Side-chain edits to a minibinder against a Uma2 family endonuclease

This site on a Uma2 family endonuclease from Bacillota posed the problem of gripping a largely polar surface. It was rich in acidic side chains and loop backbone, both readily solvated by water, and offered only scattered nonpolar groups.

Target sequence: MTLAKDYDYMTYDEFLDYQSSTNQKTEYSNGDIFYMSPTHPNHNKVQNELYFQLRSILNNCNKCDVYTSDVAVKFQSVEESYQFEPDVMITCDNKFDGSIYKGIPTLIIEVLSSATKDRDKGIKLNIYEKFGVKEYWVVDINLKEITIYSDNINGKYRCIRTYTEDMHIEWNKDNIKVKDIFIHNI

Starting minibinder, 91 residues: GILSREEAKEILAESMKEYTERNGLTVKEVLEDPDKVHNFAGAVRRWFKNQPQYGEEDFKLFVEVLKEVLEESKEDPGKLKEFEEEVKQAQ

Predicted complex (target, then binder):
């Protein structure tokens, strides 16, 4: 038997070597590399407002931290691995290896764009669900809606709810008004 | 899938031998490190994709066998040594 490079499957170690050799921002999805596009200003505004609201809620918490882009999360089993940079991520433990989080995130938020929406609603939802991410928020700027997948039991989200501008989201015993997330995106 | 469990065990021993020799690792070092186990499985997945006789179900069986060896080796040092000897004897 000869273990050789495959033309259409890159191992995680090969991805890390590639990533270290380039300045392009990339994500890894079980043998495939995806290149990240620069963030549109409207996307960035919503992402930053989400960070601000959540960081404010966690102001007196020394256990949990909120991160934006450039902080990666790795999901791994024996046969699969994924490394993504969520738009917003909350972690509540010390499972970082450098800038890569290797634990189970408490919250991941993806803000939809035309370039990313199929992945955010497809493979990323499936992976976050499978690997036990406790809550996953999908934010639609055009509809000004937030869909929350929650109550992850045995790799399945048991609760799915869409919040519109006139609603609020209760998170960690505080409230986020949905309209406030979109206040800078008329 | 056409792969038998006995064939999967043979592939596991053969591939582990090549992987450890190529990377300068021991079998124990690979099995004790989840990152190394994953990279090993990835190398074997690539090999399976290049074998037209095998499909996804065959790789899934290989992974089942690997997971069994991982669990046995974690719980029983004697099972780890058995597997190490199987790897040493592999073609």
């Amino acid at each position: 038997m000869t273990l050789a490079k495959d033309y259409d499957y890159m191992t995680y170690d090969e991805f890390l070597d590639y990533q270290s050799s380039t300045n392009q921002k990339t994500e890894y999805s079980n043998g495939d590399i995806f290149y990240m596009s620069p963030t549109h200003p409207n996307h960035n505004k919503v992402q930053n407002e989400l960070y601000f609201q959540l960081r404010s809620i966690l102001n007196n918490c020394n256990k949990c931290d909120v991160y934006t882009s450039d902080v990666a999360v790795k999901f791994q089993s024996v046969e699969e691995s994924y490394q993504f940079e969520p738009d917003v991520m909350i972690t509540c433990d010390n499972k970082f290896d450098g800038s890569i989080y290797k634990g189970i995130p408490t919250l991941i938020i993806e803000v939809l764009s035309s370039a990313t929406k199929d992945r955010d609603k497809g493979i990323k939802l499936n992976i976050y669900e499978k690997f036990g991410v406790k809550e996953y928020w999908v934010v639609d700027i055009n509809l000004k809606e937030i869909t929350i997948y929650s109550d992850n039991i045995n790799g399945k989200y048991r609760c799915i709810r869409t919040y519109t501008e006139d609603m609020h989201i209760e998170w960690n015993k505080d409230n986020i008004k949905v309209k406030d997330i979109f206040i800078h995106n008329i | 899938g056409i792969l038998s469990r006995e064939e999967a065990k043979e592939i596991l021993a053969e591939s582990m031998k090549e992987y450890t020799e190529r990377n300068g690792l021991t079998v124990k070092e690979v099995l004790e490190d989840p990152d190394k186990v994953h990279n090993f499985a990835g190398a074997v997945r690539r090999w399976f994709k290049n074998q037209p006789q095998y499909g996804e179900e065959d790789f899934k069986l290989f992974v089942e066998v690997l997971k069994e060896v991982l669990e046995e080796s974690k719980e029983d040092p004697g099972k780890l040594k058995e597997f190490e000897e199987e790897v040493k004897q592999a073609q």

All structures and outcomes here were computed rather than measured, and reflect how favorably each predicted interface was rated. Edits always refer to the binder, which faced the site with helices 3 and 4. Each design was made from, and compared with, the best one so far, called the parent.

1. The edit p.Phe59Trp in helix 4 ranked higher and was carried forward. Both rings rested against target Glu79, while binder Leu70 gained contact with target Val78. The larger indole may have settled the helix more snugly against this target loop.

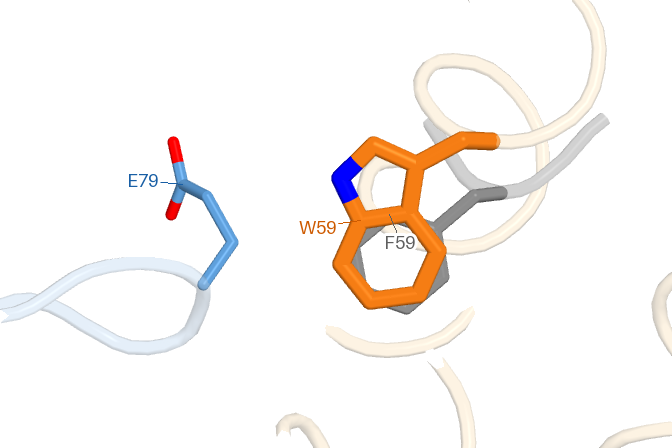
The edit p.Phe59Trp beside target Glu79, with the old side chain gray, the new one orange and the target blue. In every panel, a dashed line is a polar contact in that particular model; some don't hold up in repeat predictions, and the text doesn't count them.

2. With p.Arg45Ser in helix 3, the modelled interface deteriorated sharply. Arginine had lain against target Tyr9, and with serine the binder could not be placed reliably. Serine was probably too short to cover the aromatic ring.

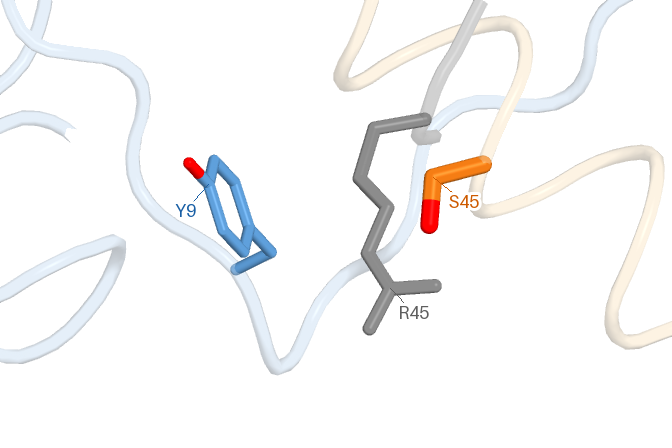
The edit p.Arg45Ser with target Tyr9.

3. Combining p.Ala41Ser and p.Arg45Phe in helix 3 with p.Lys67Arg in helix 4 ranked far lower. In the parent, Ala41 grazed target Val78, Arg45 met target Tyr9, and Lys67 touched target Val78 while forming a salt bridge with target Glu79. No dependable binding arrangement emerged, and the loss could not be assigned to one edit.

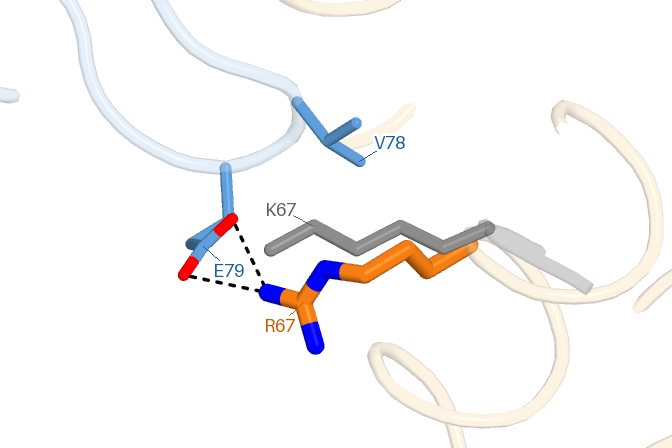
The edit p.Lys67Arg with target Val78 and Glu79.

4. The edit p.His38Asn in helix 3 was predicted to be highly advantageous and was kept. Histidine had touched target Gln76, Glu80 and Ser81, hydrogen bonding to Ser81 and the backbone of Ser77 and Val78. Asparagine retained those bonds and the Gln76 contact, and also bonded to the target Glu80 backbone. Binder Asn39 gained a bond to the target Asp13 backbone. The compact amide, both donor and acceptor, apparently fitted the loop better than the ring.

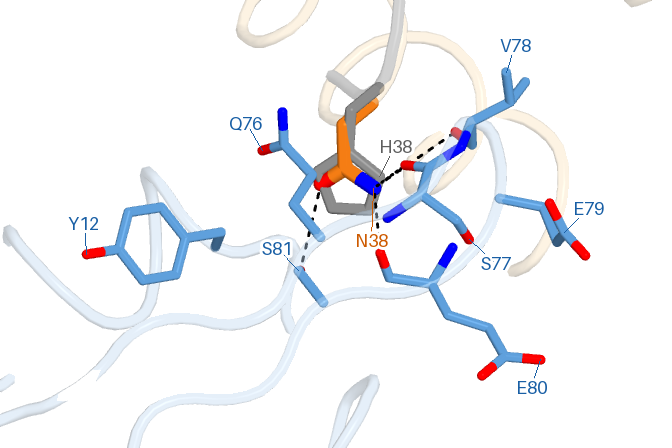
The edit p.His38Asn with target Tyr12 and Gln76 through Ser81.

5. Introducing p.Gly42Gln in helix 3 ranked far lower. Glycine had only brushed target Tyr9 and Thr11; glutamine pressed against both and hydrogen bonded to target Tyr9, Tyr28 and the Tyr12 backbone. Binder Arg22 and Val37 also gained contacts. However, binder Asn38 lost its bond to target Ser81, and binder Asn39 lost its packing and backbone bond with target Asp13. In this parent, those losses may have outweighed the gains.

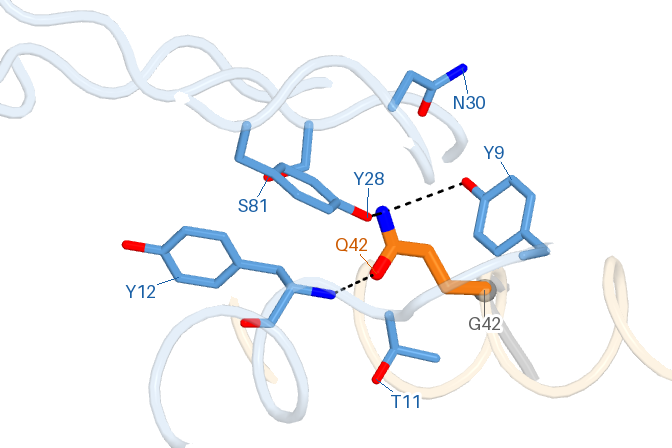
The edit p.Gly42Gln with target Tyr9, Thr11, Tyr12, Tyr28, Asn30 and Ser81.

6. The edit p.Asn38Asp was predicted to be severely damaging, leaving no trustworthy placement. Asparagine had bonded to target Ser81 and the neighboring loop backbone. Aspartate has nearly the same shape, so the likely causes were the missing hydrogen bond donor and a negative charge beside an acidic loop.

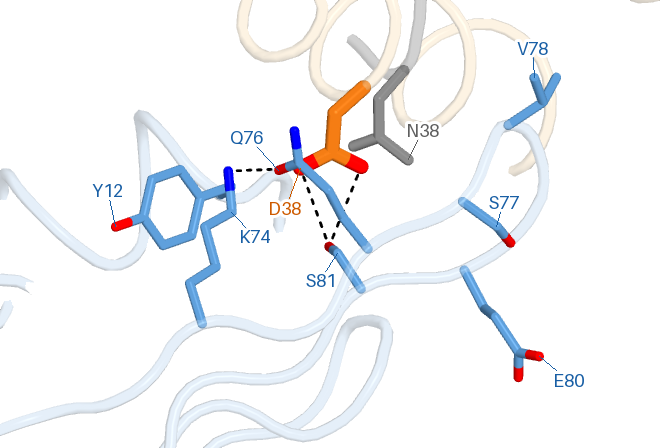
The edit p.Asn38Asp with target residues including Ser77, Val78, Glu80 and Ser81.

7. In helix 3, p.Arg46Lys was predicted to be tolerated, and the parent stayed. Lysine kept the contact with target Tyr9 and the salt bridge to target Glu14, though not arginine's bond to the Tyr9 backbone. Binder Asp35 exchanged target Lys74 for Lys102 as its salt bridge partner and approached the like-charged target Asp97. A long, positive side chain seemed sufficient at position 46.

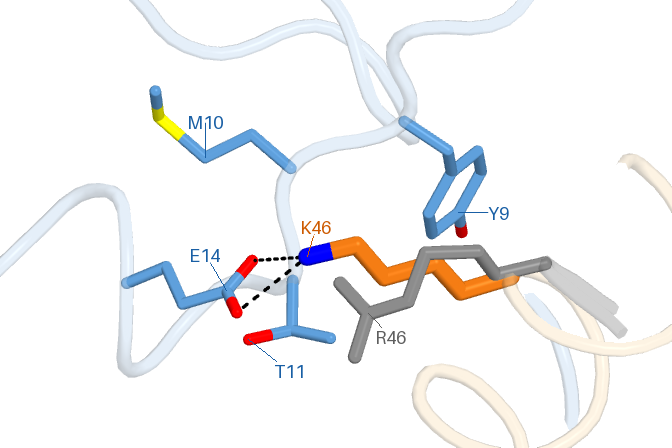
The edit p.Arg46Lys with target Tyr9, Met10, Thr11 and Glu14.

8. The design carrying p.Val65Ile ranked about level with the parent and was not adopted. Neither side chain at this helix 4 position made a consistent target contact.

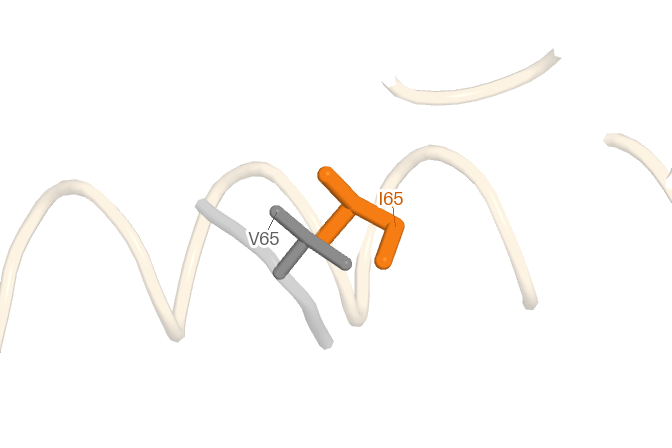
The edit p.Val65Ile, with no target residue near enough to draw.

9. After p.Lys67Met, the modelled interface deteriorated greatly. Methionine preserved the contact with target Val78 but could not form the salt bridge to target Glu79, and binder Asn39 lost a hydrogen bond to target Asp13. Lysine's charge therefore seemed to matter beyond the packing of its hydrocarbon stem.

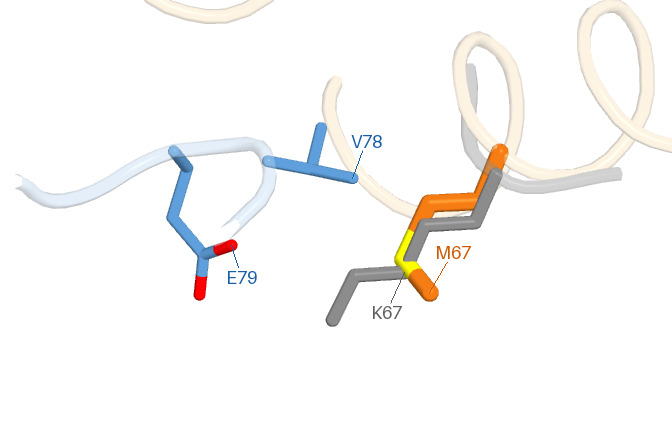
The edit p.Lys67Met with target Val78 and Glu79.

10. The edit p.Arg46Phe ranked far lower, and the binder's position became uncertain. Phenylalanine could supply neither arginine's salt bridge to target Glu14 nor its bond to the target Tyr9 backbone. Given the tolerance of lysine, the lost charge was the likelier cause.

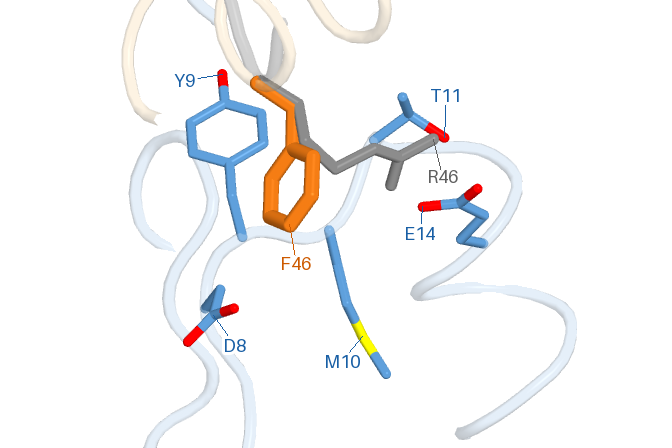
The edit p.Arg46Phe, laid onto the parent's pose, with target Asp8 through Thr11 and Glu14.

11. Together, p.Asn38His, p.Lys49Arg and p.Lys67Ala were predicted to be very damaging, and yielded no reliable complex. They removed the amide that bonded to the target loop, altered a helix 3 contact with target Tyr9, and eliminated the charge paired with target Glu79. Earlier designs cast suspicion on positions 38 and 67, but this one separated none of the effects.

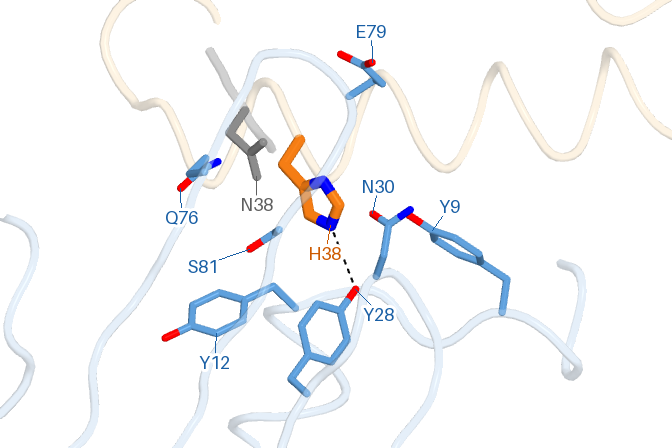
The edit p.Asn38His with target residues including Gln76, Glu79 and Ser81.

12. The edit p.Thr26Ser left the ranking essentially unchanged, so the parent remained. This binder loop position had no persistent target contact with either residue, which probably made the lost methyl group unimportant.

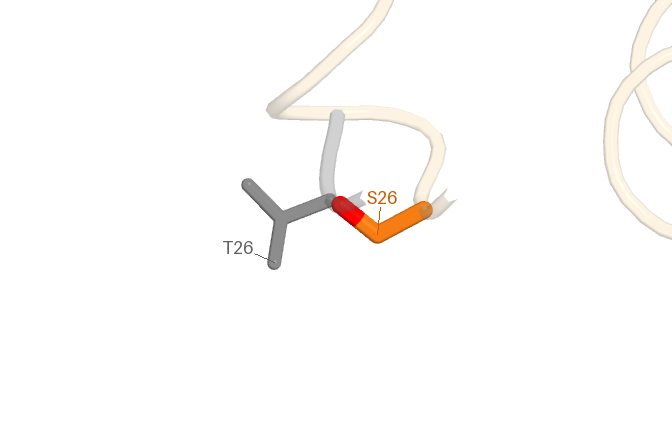
The edit p.Thr26Ser, with no target residue within drawing range.

13. With p.Ser15Ile in helix 1 and p.Gly42Gln and p.Ala43Glu in helix 3, the modelled interface improved, and all three were carried forward. Before and after, position 15 lacked any stable target contact and position 43 only skimmed target Thr11. Glutamine again lay against target Tyr9 and Thr11 and bonded to Tyr28 and the Tyr12 backbone, but now bonded to target Asn30 instead of Tyr9. Binder Ala41 gained contact with target Glu79, while binder Asp35 lost its salt bridge and Asn39 its bonds to target Asp13. Unlike in design 5, binder Asn38 kept its bond to target Ser81. Since glutamine alone had ranked far lower, the benefit apparently depended on one or both companion edits, whose contacts did not explain how.

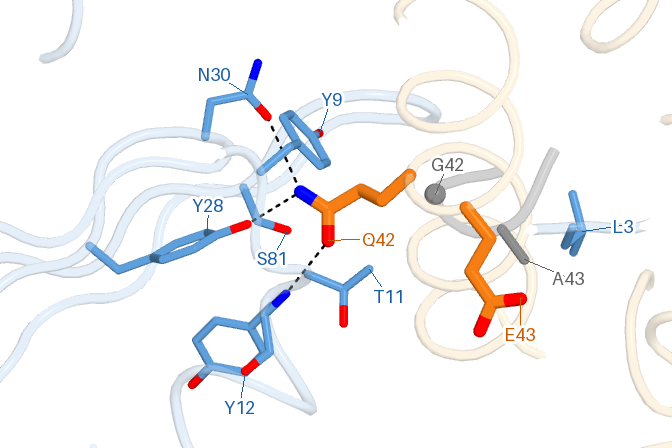
The edits p.Gly42Gln and p.Ala43Glu with target residues including Tyr9, Thr11, Tyr12, Tyr28 and Asn30.

14. The combination of p.Asn38Thr, p.Gln42Gly and p.Trp59Phe ranked lower. Threonine still bonded to the target Ser77 and Val78 backbone, but not to Glu80 or Ser81. Glycine surrendered glutamine's hydrogen bonds, while phenylalanine still met target Glu79. Binder Lys49 lost contact with target Tyr9, although binder Asp35 and Asn39 gained polar contacts. The thinner bonding at positions 38 and 42 plausibly contributed, but no edit was isolated.

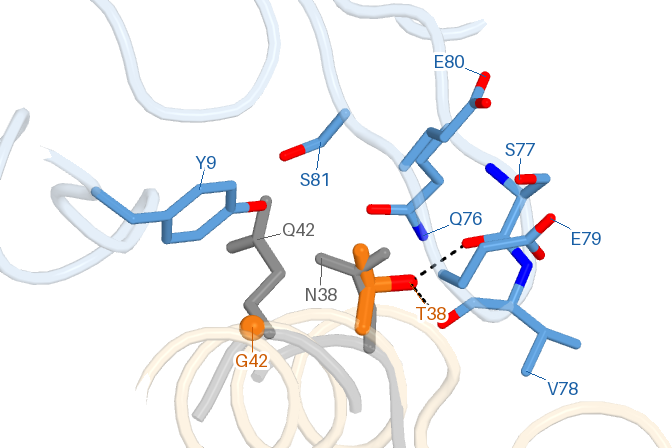
The edits p.Asn38Thr and p.Gln42Gly with target Tyr9 and Gln76 through Ser81.

15. The helix 3 edit p.Val37Ile was predicted to be tolerated but was not retained. Both residues made only glancing contact with target Val78, and a new hydrogen bond from the binder Pro34 backbone to target Gln76 brought no clear benefit.

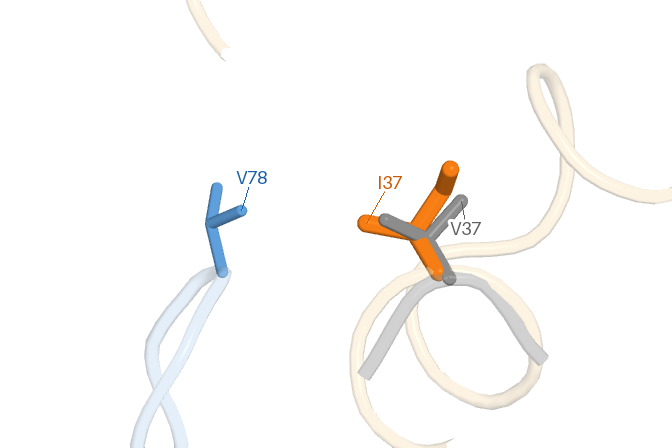
The edit p.Val37Ile with target Val78.

16. The design with p.Arg46Tyr ranked far below the parent. Tyrosine touched target Lys5, Asp6 and Tyr9 and bonded to the Asp6 backbone. These contacts apparently could not replace arginine's interactions, particularly its salt bridge to target Glu14.

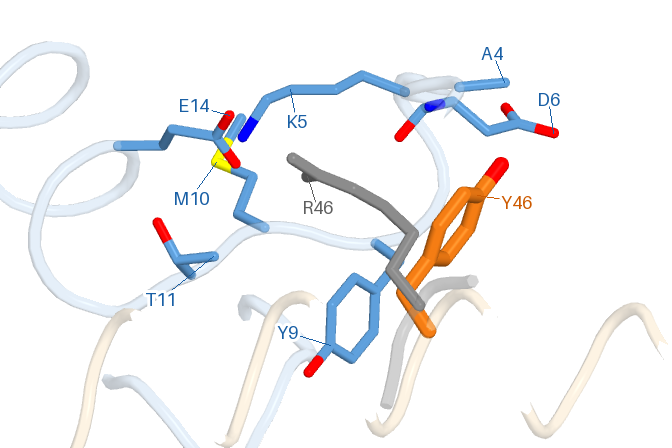
The edit p.Arg46Tyr with target residues including Lys5, Asp6, Tyr9 and Glu14.

17. With p.Arg46His, the modelled interface deteriorated steeply. Histidine stayed against target Tyr9 and bonded to the target Ala4 backbone, but lacked arginine's Glu14 salt bridge and Tyr9 backbone bond. Binder Asp35 regained its bridge to target Lys74, while binder Asn38 lost its bond to target Ser81 and binder Lys49 left target Tyr9. Histidine, shorter and mostly neutral, was probably a poor partner for the carboxylate.

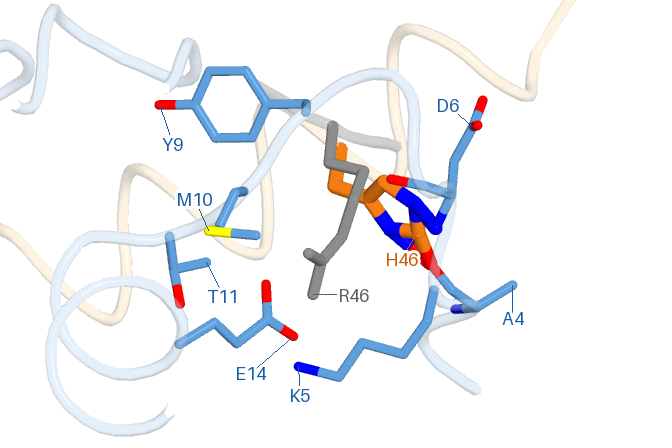
The edit p.Arg46His with target residues including Ala4, Tyr9 and Glu14.

Design 13 was the best overall, carrying p.Ser15Ile, p.His38Asn, p.Gly42Gln, p.Ala43Glu and p.Phe59Trp. It ranked far above the start, and its interface was predicted with confidence.

Final sequence: GILSREEAKEILAEIMKEYTERNGLTVKEVLEDPDKVNNFAQEVRRWFKNQPQYGEEDWKLFVEVLKEVLEESKEDPGKLKEFEEEVKQAQ

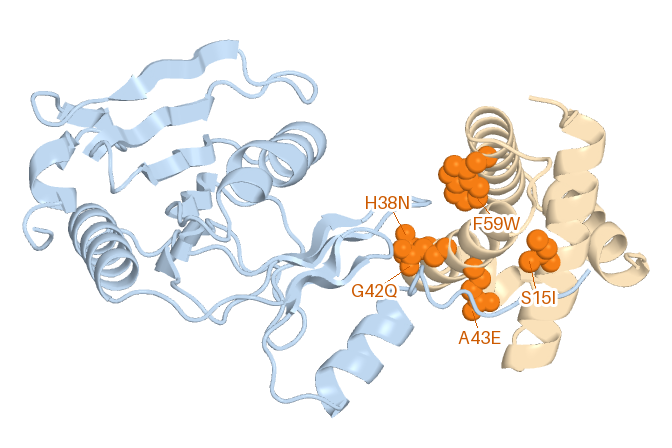
The whole final complex, with the target pale blue, the binder pale orange and side chains that differ from the start as orange spheres.

The predictions favored a binder that held two patches of this target. At the target segment from Gln76 to Ser81, they preferred a compact neutral amide, binder Asn38, to bond with the loop backbone, supported by binder Asp35 at target Gln76. Binder Ala41, Trp59, Val63, Leu66 and Leu70 covered target Val78 and Glu79, with tryptophan preferred to phenylalanine, and binder Lys67 supplied both packing and positive charge.

Around target Tyr9, they favored long side chains, with binder Arg45 and Lys49 against the tyrosine and arginine or lysine at position 46 to reach target Glu14. Binder Gln42 added a hydrogen bond network, but was favored only alongside Ile15 and Glu43.

The predictions argued against aspartate or histidine at binder position 38, serine at 45, aromatic residues at 46 and removal of the charge at 67. Conservative edits at 26, 37 and 65 made little difference, and extra contacts did not rescue designs that gave up the salt bridge to target Glu14.